# Shaping a nanobody against a cyanobacterial Hfq-related protein

A glutamate sits on one strand of this Hfq-related domain-containing protein from Cyanobacteriota, its negative charge just two positions from a lysine. Nearby strands carry small and hydrophobic residues, and a loop adds more acidic ones.

Target sequence: MYKMLTEFDTSLPSIKQVQKLIQENTQIELKLITGDVIAGKVLWQDLQCFCIMSEDNQKTTVWKQAIAFLKVGE

Starting nanobody, numbered sequentially rather than by an antibody scheme: QVQLQESGGGLVQAGGSLRLSCAASGTIVSKNAMGWYRQAPGKERELVASIAVLGTTLYADSVKGRFTISRDNAKNTVYLQMNSLKPEDTAVYYCAVNKGLIVSLRGEYDYWGQGTQVTVSS

Predicted structure:
């Protein structure tokens, strides 16, 4: 029985991009399919979700399927 | 202390244009979501445009294609370019800053200016 140490395939470029964003604490914006924009930094991700944290320590979990695009800051 | 000063309002004929300005102090416009709200007499205040920290914009359907939000980070100022104005655009326009995570047409903004009157005559 193989035990998964991660929840998803980390060889994917999209996963590697987000792993780097988490490690570097990079500002991002998510445009949701609802039209809303979420701004902050990715705290963690798993197979289905991102957790986004604002500078005032508010946290929002976003289901990846609800995202139209991700914008990366510097 | 956050302070927001709107200017550029006035009387304009339908089909005309105005550019609103919002000078901010006590906050940095490039580090917060900034927005423009309007309130017509007898109506609730509504968000018409916003710009998020990295430049993603959001517009109410009623102004989409006619209004453009922008900012000048060096002047710490936010603008609303209003083109093809209609009598229905008549309202007091308020600049606002949102320090939270979510920029939404239904969202609440933390700080507001005093407002500037825009009147569009038919």
């Amino acid at each position: 029985m193989y035990k998964m140490l991660t929840e998803f395939d980390t060889s994917l470029p999209s996963i590697k991009q987000v792993q780097k964003l988490i490690q570097e604490n990079t500002q991002i914006e998510l445009k949701l399919i609802t039209g809303d924009v979420i701004a902050g930094k990715v705290l963690w991700q798993d197979l289905q979700c991102f957790c986004i944290m604002s500078e005032d320590n508010q946290k929002t979990t976003v289901w990846k399927q609800a995202i139209a695009f991700l914008k990366v800051g510097e | 202390q956050v302070q927001l000063q709107e200017s550029g309002g006035g009387l304009v004929q339908a089909g005309g244009s105005l550019r609103l300005s919002c000078a901010a102090s006590g906050t940095i416009v490039s580090k917060n979501a900034m927005g423009w709200y309007r309130q017509a007499p007898g109506k609730e205040r509504e968000l018409v445009a916003s710009i998020a920290v990295l430049g993603t914009t959001l517009y109410a359907d009623s102004v989409k294609g006619r209004f453009t939000i922008s900012r000048d980070n060096a002047k710490n100022t936010v603008y609303l370019q209003m083109n093809s104005l209609k009598p229905e655009d008549t309202a007091v326009y308020y600049c606002a800053v949102n320090k939270g995570l979510i920029v939404s047409l239904r969202g609440e903004y933390d700080y507001w200016g005093q407002g500037t009157q825009v009147t569009v005559s038919s």

Every structure and binding outcome here came from computation, not experiment. All mutations were in the nanobody, and each trial was compared with the current lead, the best design up to that point.

## The three binding loops

The first trial made Lys99Asn in CDR3. The starting design had no reliable placement on the target, so Lys99 had no known partner. Predicted binding stayed about the same. The variant was just as hard to place, and the mutation was dropped.

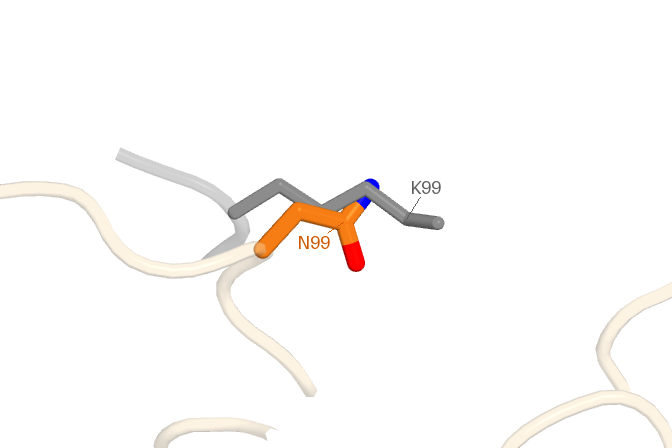
Lys99Asn, with no target residue near enough to draw; close-ups show old side chains in gray, new ones in orange and target residues in blue. Only one of the repeated predictions is pictured each time, with dashes for its possible hydrogen bonds; some don't hold up in repeat predictions, and the text doesn't count them.

Val53Arg changed a CDR2 residue whose contacts were equally uncertain. It was predicted to leave binding essentially unchanged. The added charge produced no dependable pose, and valine stayed.

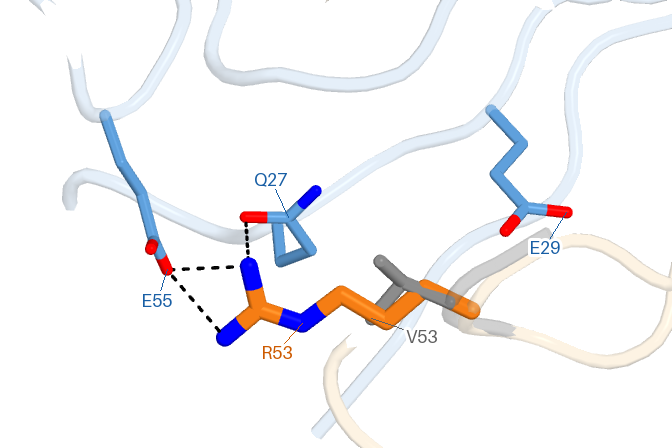
Val53Arg with target Gln27, Glu29 and Glu55.

Asn32Arg + Val103Ile + Asp110His altered CDR1 and CDR3, again at positions without established partners. The combination was predicted to boost binding and became the current lead. Ile103 lay against target Val37, their backbones hydrogen bonded, while Arg32 and His110 made no consistent contact. Isoleucine suits strand-like pairing beside a hydrophobic residue, though its contribution was not isolated.

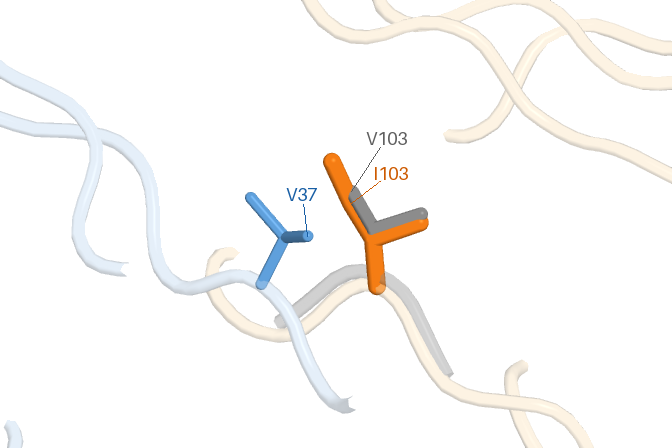
Val103Ile with target Val37.

In Met34His + Leu105Pro, the methionine had no lasting contact with the target and the leucine only grazed target Asp36. The pair was predicted to diminish binding and was discarded. The pose became uncertain again. Position 34 usually points into a nanobody's core, where a polar histidine may fit poorly, but either mutation could have been responsible.

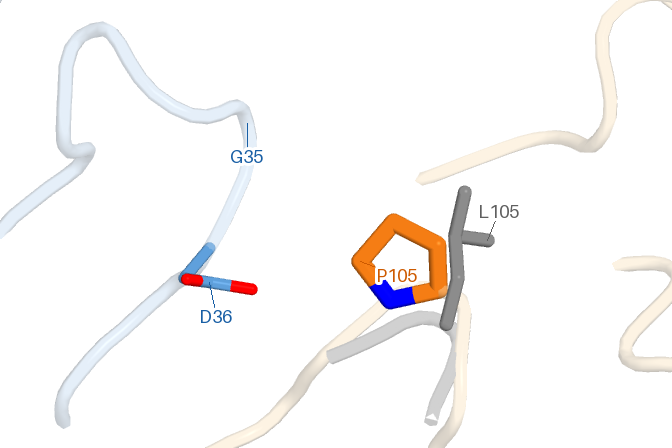
Leu105Pro with target Gly35 and Asp36.

## The strands around target Ala39 and Lys31

Next came Gly55Asn + Leu101Gly. Gly55 brushed target Glu29 and Lys71. Leu101 rested against target Ile38, Ser54 and Thr60, and shared a backbone hydrogen bond with Ala39.

These mutations were predicted to boost binding, and both were kept. Asn55 remained peripheral, Gly101 preserved the backbone bond, and nanobody Leu54 gained a backbone hydrogen bond to target Lys71. Losing the leucine's packing was evidently affordable, perhaps because a smaller residue let the loops settle differently.

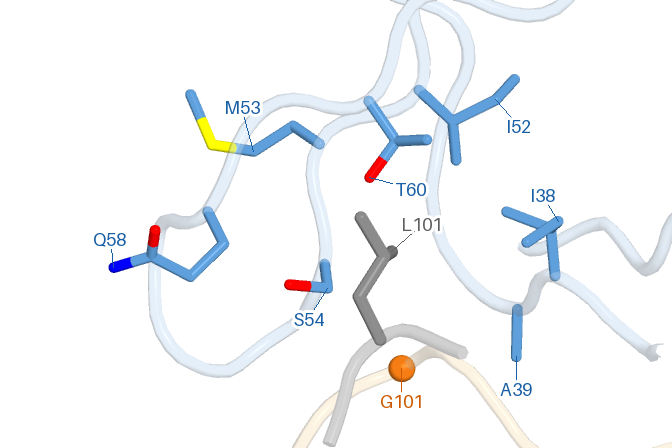
Leu101Gly with target residues including Ile38, Ala39, Ser54 and Thr60.

Arg32Asn + Ala33Pro + Leu58Asp + Asn98Ser touched all three loops. By now Arg32 formed a salt bridge with target Glu55, and Leu58 skimmed target Lys31, Gly35, Asp36 and Val37. Ala33 and Asn98 had no regular partners.

The set was predicted to boost binding greatly and took over as the current lead. Asp58 formed a salt bridge with target Lys31, Pro33 met target Ala39, and Asn32 leaned on target Glu55, while Ser98 stayed uninvolved. Nanobody Lys31 also reached Glu55, and Val53 settled against target Gln27 and Ala39. Nanobody Thr56 and Thr57 gave up contacts. A complementary charge at 58 and a stiffer CDR1 are plausible reasons for the gain, but they could not be separated.

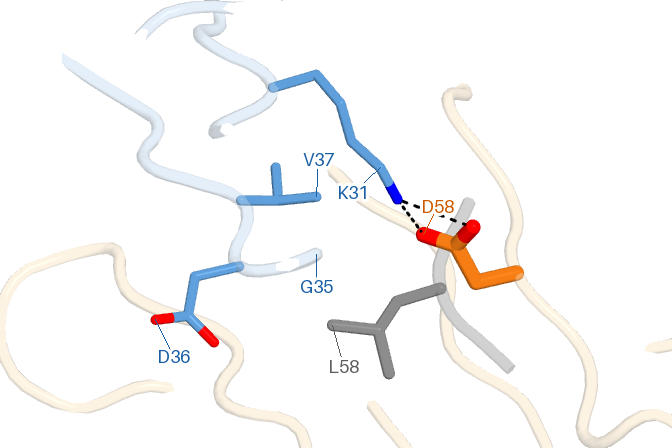
Leu58Asp with target Lys31, Gly35, Asp36 and Val37.

## CDR3 and the target's aspartates

Leu105Pro was then tried alone, at a point when the leucine's backbone hydrogen bonded to target Asp36. The model predicted a boost in binding, so proline was carried forward. Its ring nestled against target Gly35 and Asp36, and probably also restrained CDR3. This cast suspicion on Met34His in the earlier pairing, although the surrounding design had changed since then.

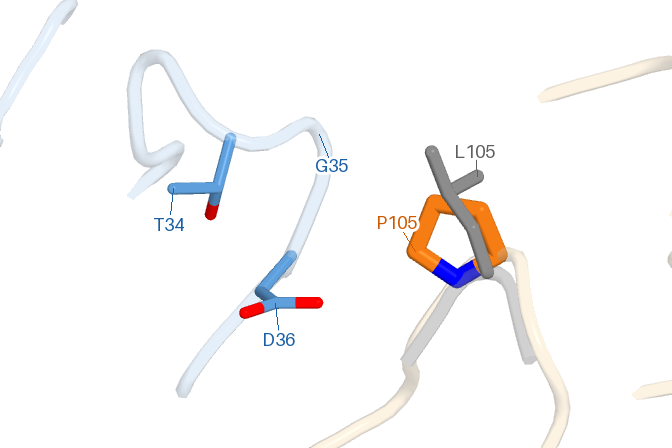
Leu105Pro with target Thr34, Gly35 and Asp36.

The following trial combined Asn32Arg + Gly100Arg + His110Ser. Asn32 lay against target Glu55, Gly100 made a backbone hydrogen bond to target Asp56, and His110 had no stable contact.

Together they were predicted to boost binding, giving a new current lead. Arg32 restored the Glu55 salt bridge and touched Asp56. Arg100 kept the backbone bond, stretched along target Gln58, and hydrogen bonded to Gln58, Thr60 and the backbone of Lys59. Ser110 remained unengaged. Arginine's reach, charge and hydrogen bond donors likely suited this acidic, polar patch.

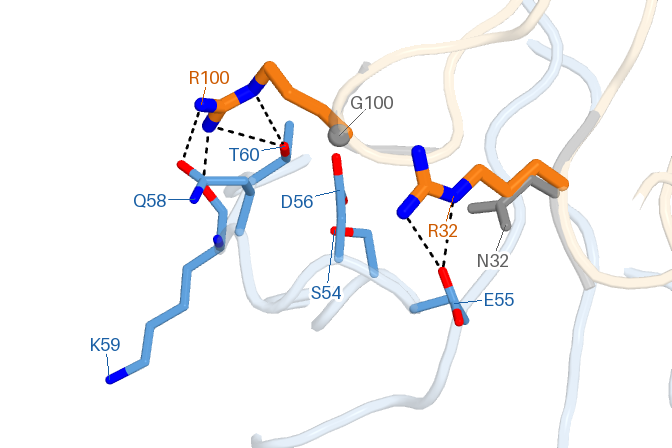
Gly100Arg and Asn32Arg with target Ser54, Glu55, Asp56, Gln58, Lys59 and Thr60.

## CDR2 beside target Glu29

Val53Ala + Asp58Arg replaced a valine that sat against target Gln27 and Ala39, with a backbone hydrogen bond to Glu29, and the aspartate paired with target Lys31. The predicted effect was to diminish binding sharply, and neither was kept.

Ala53 retained only a faint touch on Gln27, and nanobody Leu54 lost its backbone bond to Glu29. Arg58 found a salt bridge with target Glu29 and contact with Val37, and Arg32 gained a bridge to target Asp56. These apparently could not make up for a loosened CDR2 and the missing lysine pairing.

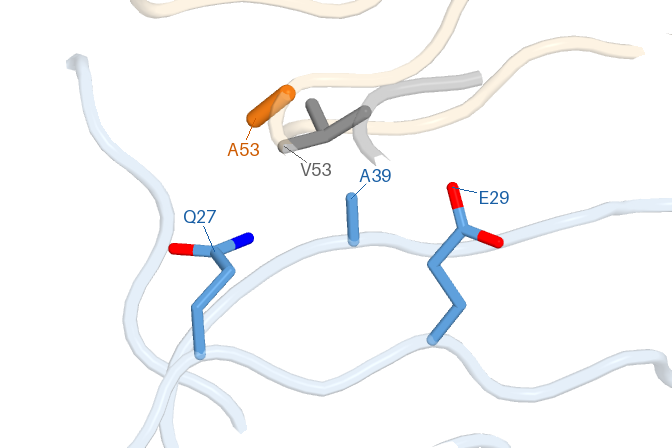
Val53Ala with target Gln27, Glu29 and Ala39.

## The stretch from target Val37 to Thr60

Lys31Ile + Arg100Gly + Gly101Pro altered the nanobody lysine resting on target Glu55, the arginine spanning target Asp56 to Thr60, and the glycine bonded to target Ala39. Binding was predicted to diminish severely, so the current lead stood. No reliable pose remained. Proline lacks a backbone amide hydrogen and may have disrupted the Ala39 pairing, though the loss of both positive side chains could also have mattered.

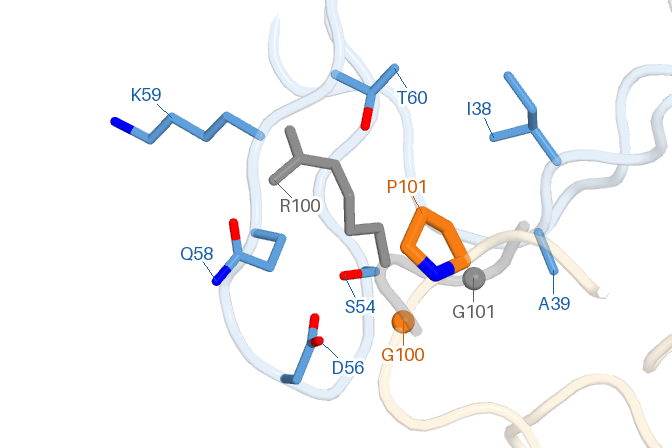
Gly101Pro and Arg100Gly with target residues including Ala39, Asp56, Gln58 and Thr60.

Arg100Gly + Ile103Val + Pro105Leu returned three positions to their starting residues. Besides Arg100's polar network, this involved Ile103's backbone bond to target Val37 and Pro105's fit against target Gly35 and Asp36.

The reversion was predicted to diminish binding greatly and was set aside. Backbone bonds at 100 and 103 survived, but the arginine's side-chain contacts vanished, Leu105 hardly reached Asp36, and nanobody Ser104 lost its hydrogen bond to that aspartate. Arg32 added a salt bridge to target Asp56. Backbone pairing seemed to need support from the side chains around it.

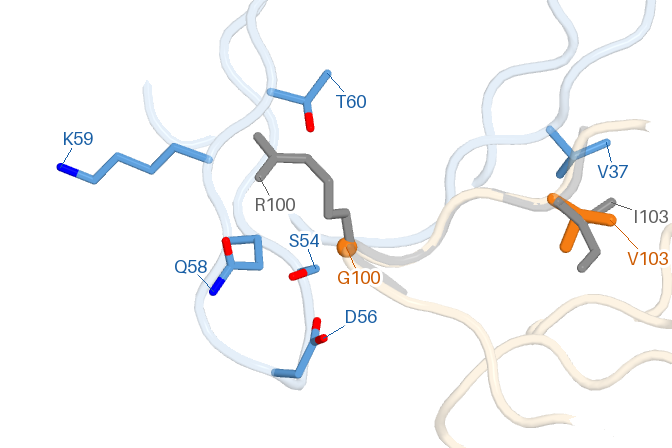
Arg100Gly and Ile103Val with target residues including Val37, Asp56, Gln58 and Thr60.

## The face bearing target Gln27 and Lys71

In Val53Arg + Asn55Ile + Ile103Met, the valine had been touching target Gln27 and Ala39, the asparagine grazing Glu29 and Lys71, and the isoleucine pairing with Val37. This trial was predicted to diminish binding substantially and was not adopted.

Ile55 made a backbone bond to target Glu29 and pressed against Glu29, Phe69 and Lys71, while Met103 held the Val37 bond. Arg53 kept its backbone bond to Glu29 but lost the valine's packing. Elsewhere, Arg32 slipped off target Asp56 and Arg100 lost target Thr60. New contacts at 55 may have come at the expense of the wider fit.

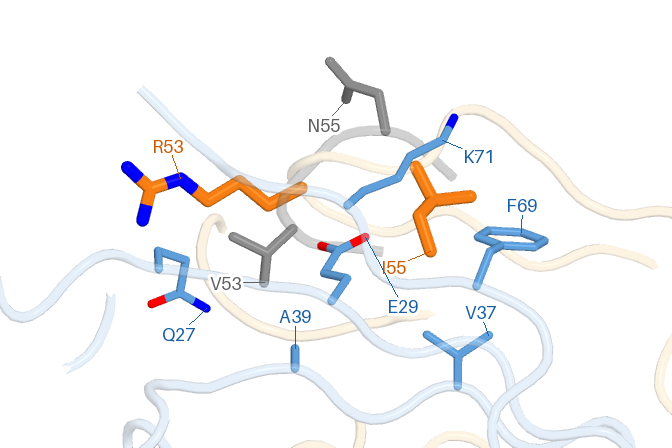
Val53Arg and Asn55Ile with target residues including Gln27, Glu29, Phe69 and Lys71.

Leu54Arg + Arg100Tyr + Gly101Ala + Ile103Val reached into CDR2 and CDR3. Leu54 was cradled by target Gln27, Ile28, Glu29, Lys71, Val72 and Gly73, with backbone bonds to Glu29 and Lys71. The other three held the target's Gln58 patch, Ala39 and Val37, respectively.

A large drop in binding was predicted, and the variant was abandoned. It could not be placed with confidence. An arginine crowded in beside target Lys71 is one plausible cause among four simultaneous changes.

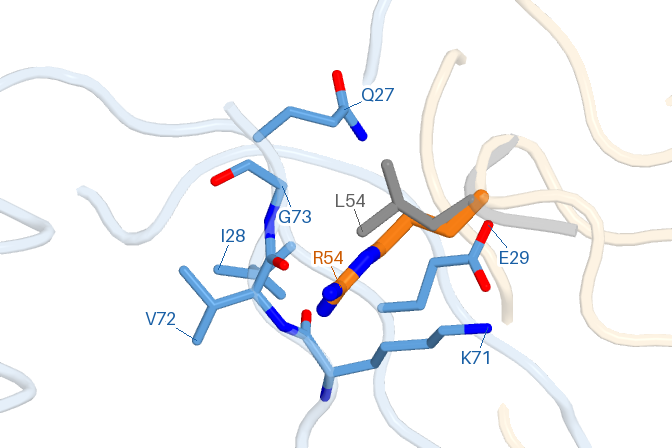
Leu54Arg, laid onto the earlier design's pose, with target Gln27, Ile28, Glu29, Lys71, Val72 and Gly73.

Thr56Ala removed only a hydroxyl and a methyl, from a residue that hydrogen bonded to target Glu29. It was predicted to diminish binding, so threonine stayed. Alanine made just glancing contact with target Glu29 and Lys71. As a lone mutation, it offered fairly direct evidence that the hydrogen bond was useful.

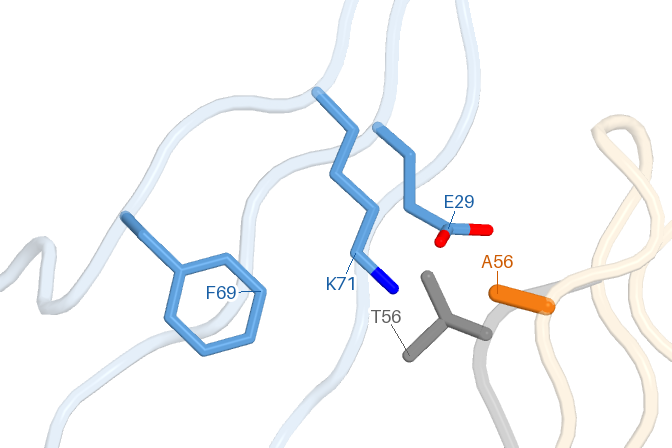
Thr56Ala with target Glu29, Phe69 and Lys71.

## Around the target's Glu55–Asp56 loop

Arg100Gly + Pro105Leu + Ser110Asp changed the arginine along target Gln58, the proline against target Gly35 and Asp36, and a serine with no fixed partner. The three were predicted to diminish binding heavily and went no further.

Gly100 merely skimmed target Ser54, Gln58 and Thr60, and neither Leu105 nor Asp110 held a contact. Arg32 moved its salt bridge from target Glu55 to Asp56, and nanobody Lys99 gained a backbone bond to target Ser54. Losing side-chain support at both 100 and 105 again seemed the likeliest explanation.

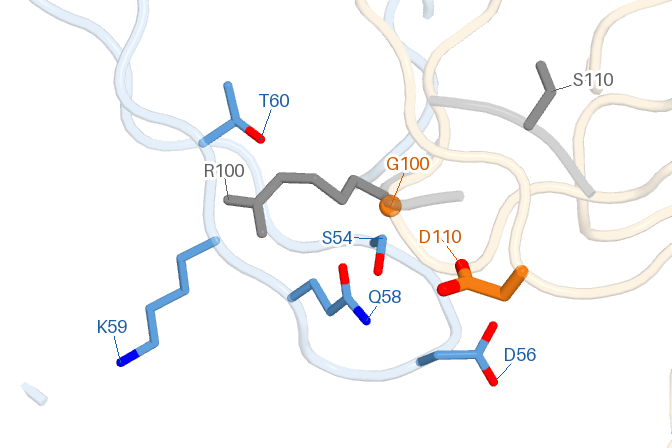
Arg100Gly and Ser110Asp with target Ser54, Asp56, Gln58, Lys59 and Thr60.

Val53Leu + Arg100His + Ile103Arg revisited the residues facing target Gln27 and Ala39, the Gln58 patch, and Val37. Binding was predicted to diminish, leaving the current lead in place.

Leu53 reproduced the valine's contacts. His100 hydrogen bonded to target Asp56 and touched Gln58, but missed Lys59 and Thr60, and Arg32 lost its hold on Asp56. Arg103 kept the Val37 pairing, lay against that valine and bonded to the backbone of target Gly35, yet brought positive charge near target Lys31. Shorter reach at 100 and repulsion at 103 could each have contributed.

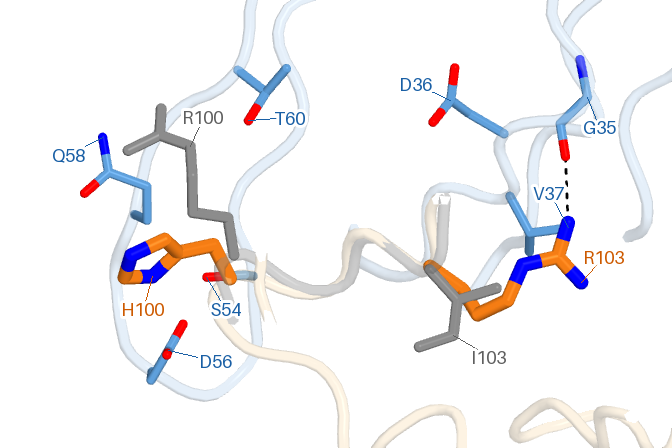
Arg100His and Ile103Arg with target residues including Gly35, Val37, Asp56, Gln58 and Thr60.

With Lys99His + Gly101Met, the lysine had been lightly touching target Asp56 and the glycine pairing with target Ala39. The pair was predicted to diminish binding steeply and was rejected.

His99 stayed marginal, while Met101 kept the backbone bond and reached target Ser54. Thr56 and Ile103 gained packing against target Phe69 and Val37, respectively. However, nanobody Lys31 and Arg32 lost their contacts with the target's acidic loop. Bulk at 101 may have displaced CDR1, although the lost charge at 99 offered another explanation.

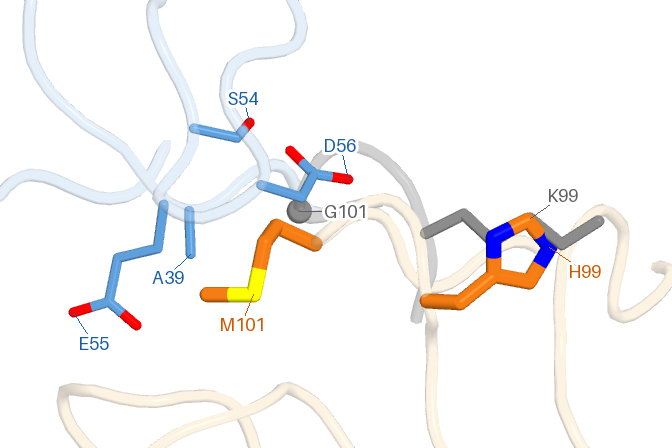
Gly101Met and Lys99His with target Ala39, Ser54, Glu55 and Asp56.

## What this target wants from a binder

The best design overall was the one completed by Asn32Arg + Gly100Arg + His110Ser. It had a confidently modelled interface and was predicted to bind far better than the start.

Final sequence: QVQLQESGGGLVQAGGSLRLSCAASGTIVSKRPMGWYRQAPGKERELVASIAVLNTTDYADSVKGRFTISRDNAKNTVYLQMNSLKPEDTAVYYCAVSKRGIISPRGEYSYWGQGTQVTVSS

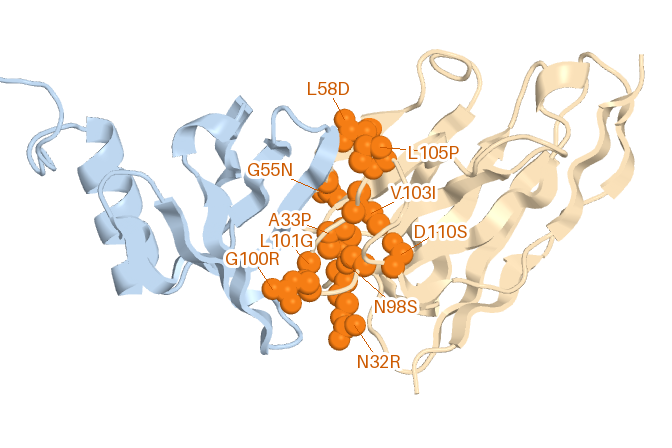
The whole final complex, with the target in pale blue, the nanobody in pale orange and side chains that differ from the start as orange spheres.

The predictions favored a CDR3 running along the target's strand, with Gly101 and Ile103 pairing through their backbones with target Ala39 and Val37, and Ile102 against target Ile38. At one end, Ser104 hydrogen bonded to target Asp36 beside a rigid Pro105. At the other, a long hydrogen bond donor, Arg100, reached target Gln58 to Thr60.

In CDR2, they favored hydrophobic Val53 and Leu54 near target Gln27, a hydroxyl at 56 for target Glu29, and an acid at 58 for target Lys31. In CDR1, they favored Pro33 against target Ala39, and positive residues at 31 and 32 facing the acidic loop.

Only Pro105 and Thr56 were supported by single mutations, so the other preferences are less certain. On that evidence, the predictions argued against shrinking or charging position 53, putting positive charge at 54, 58 or 103, replacing Arg100, and placing proline or bulk at 101. New contacts at one spot were no guarantee of better predicted binding when established ones were lost elsewhere.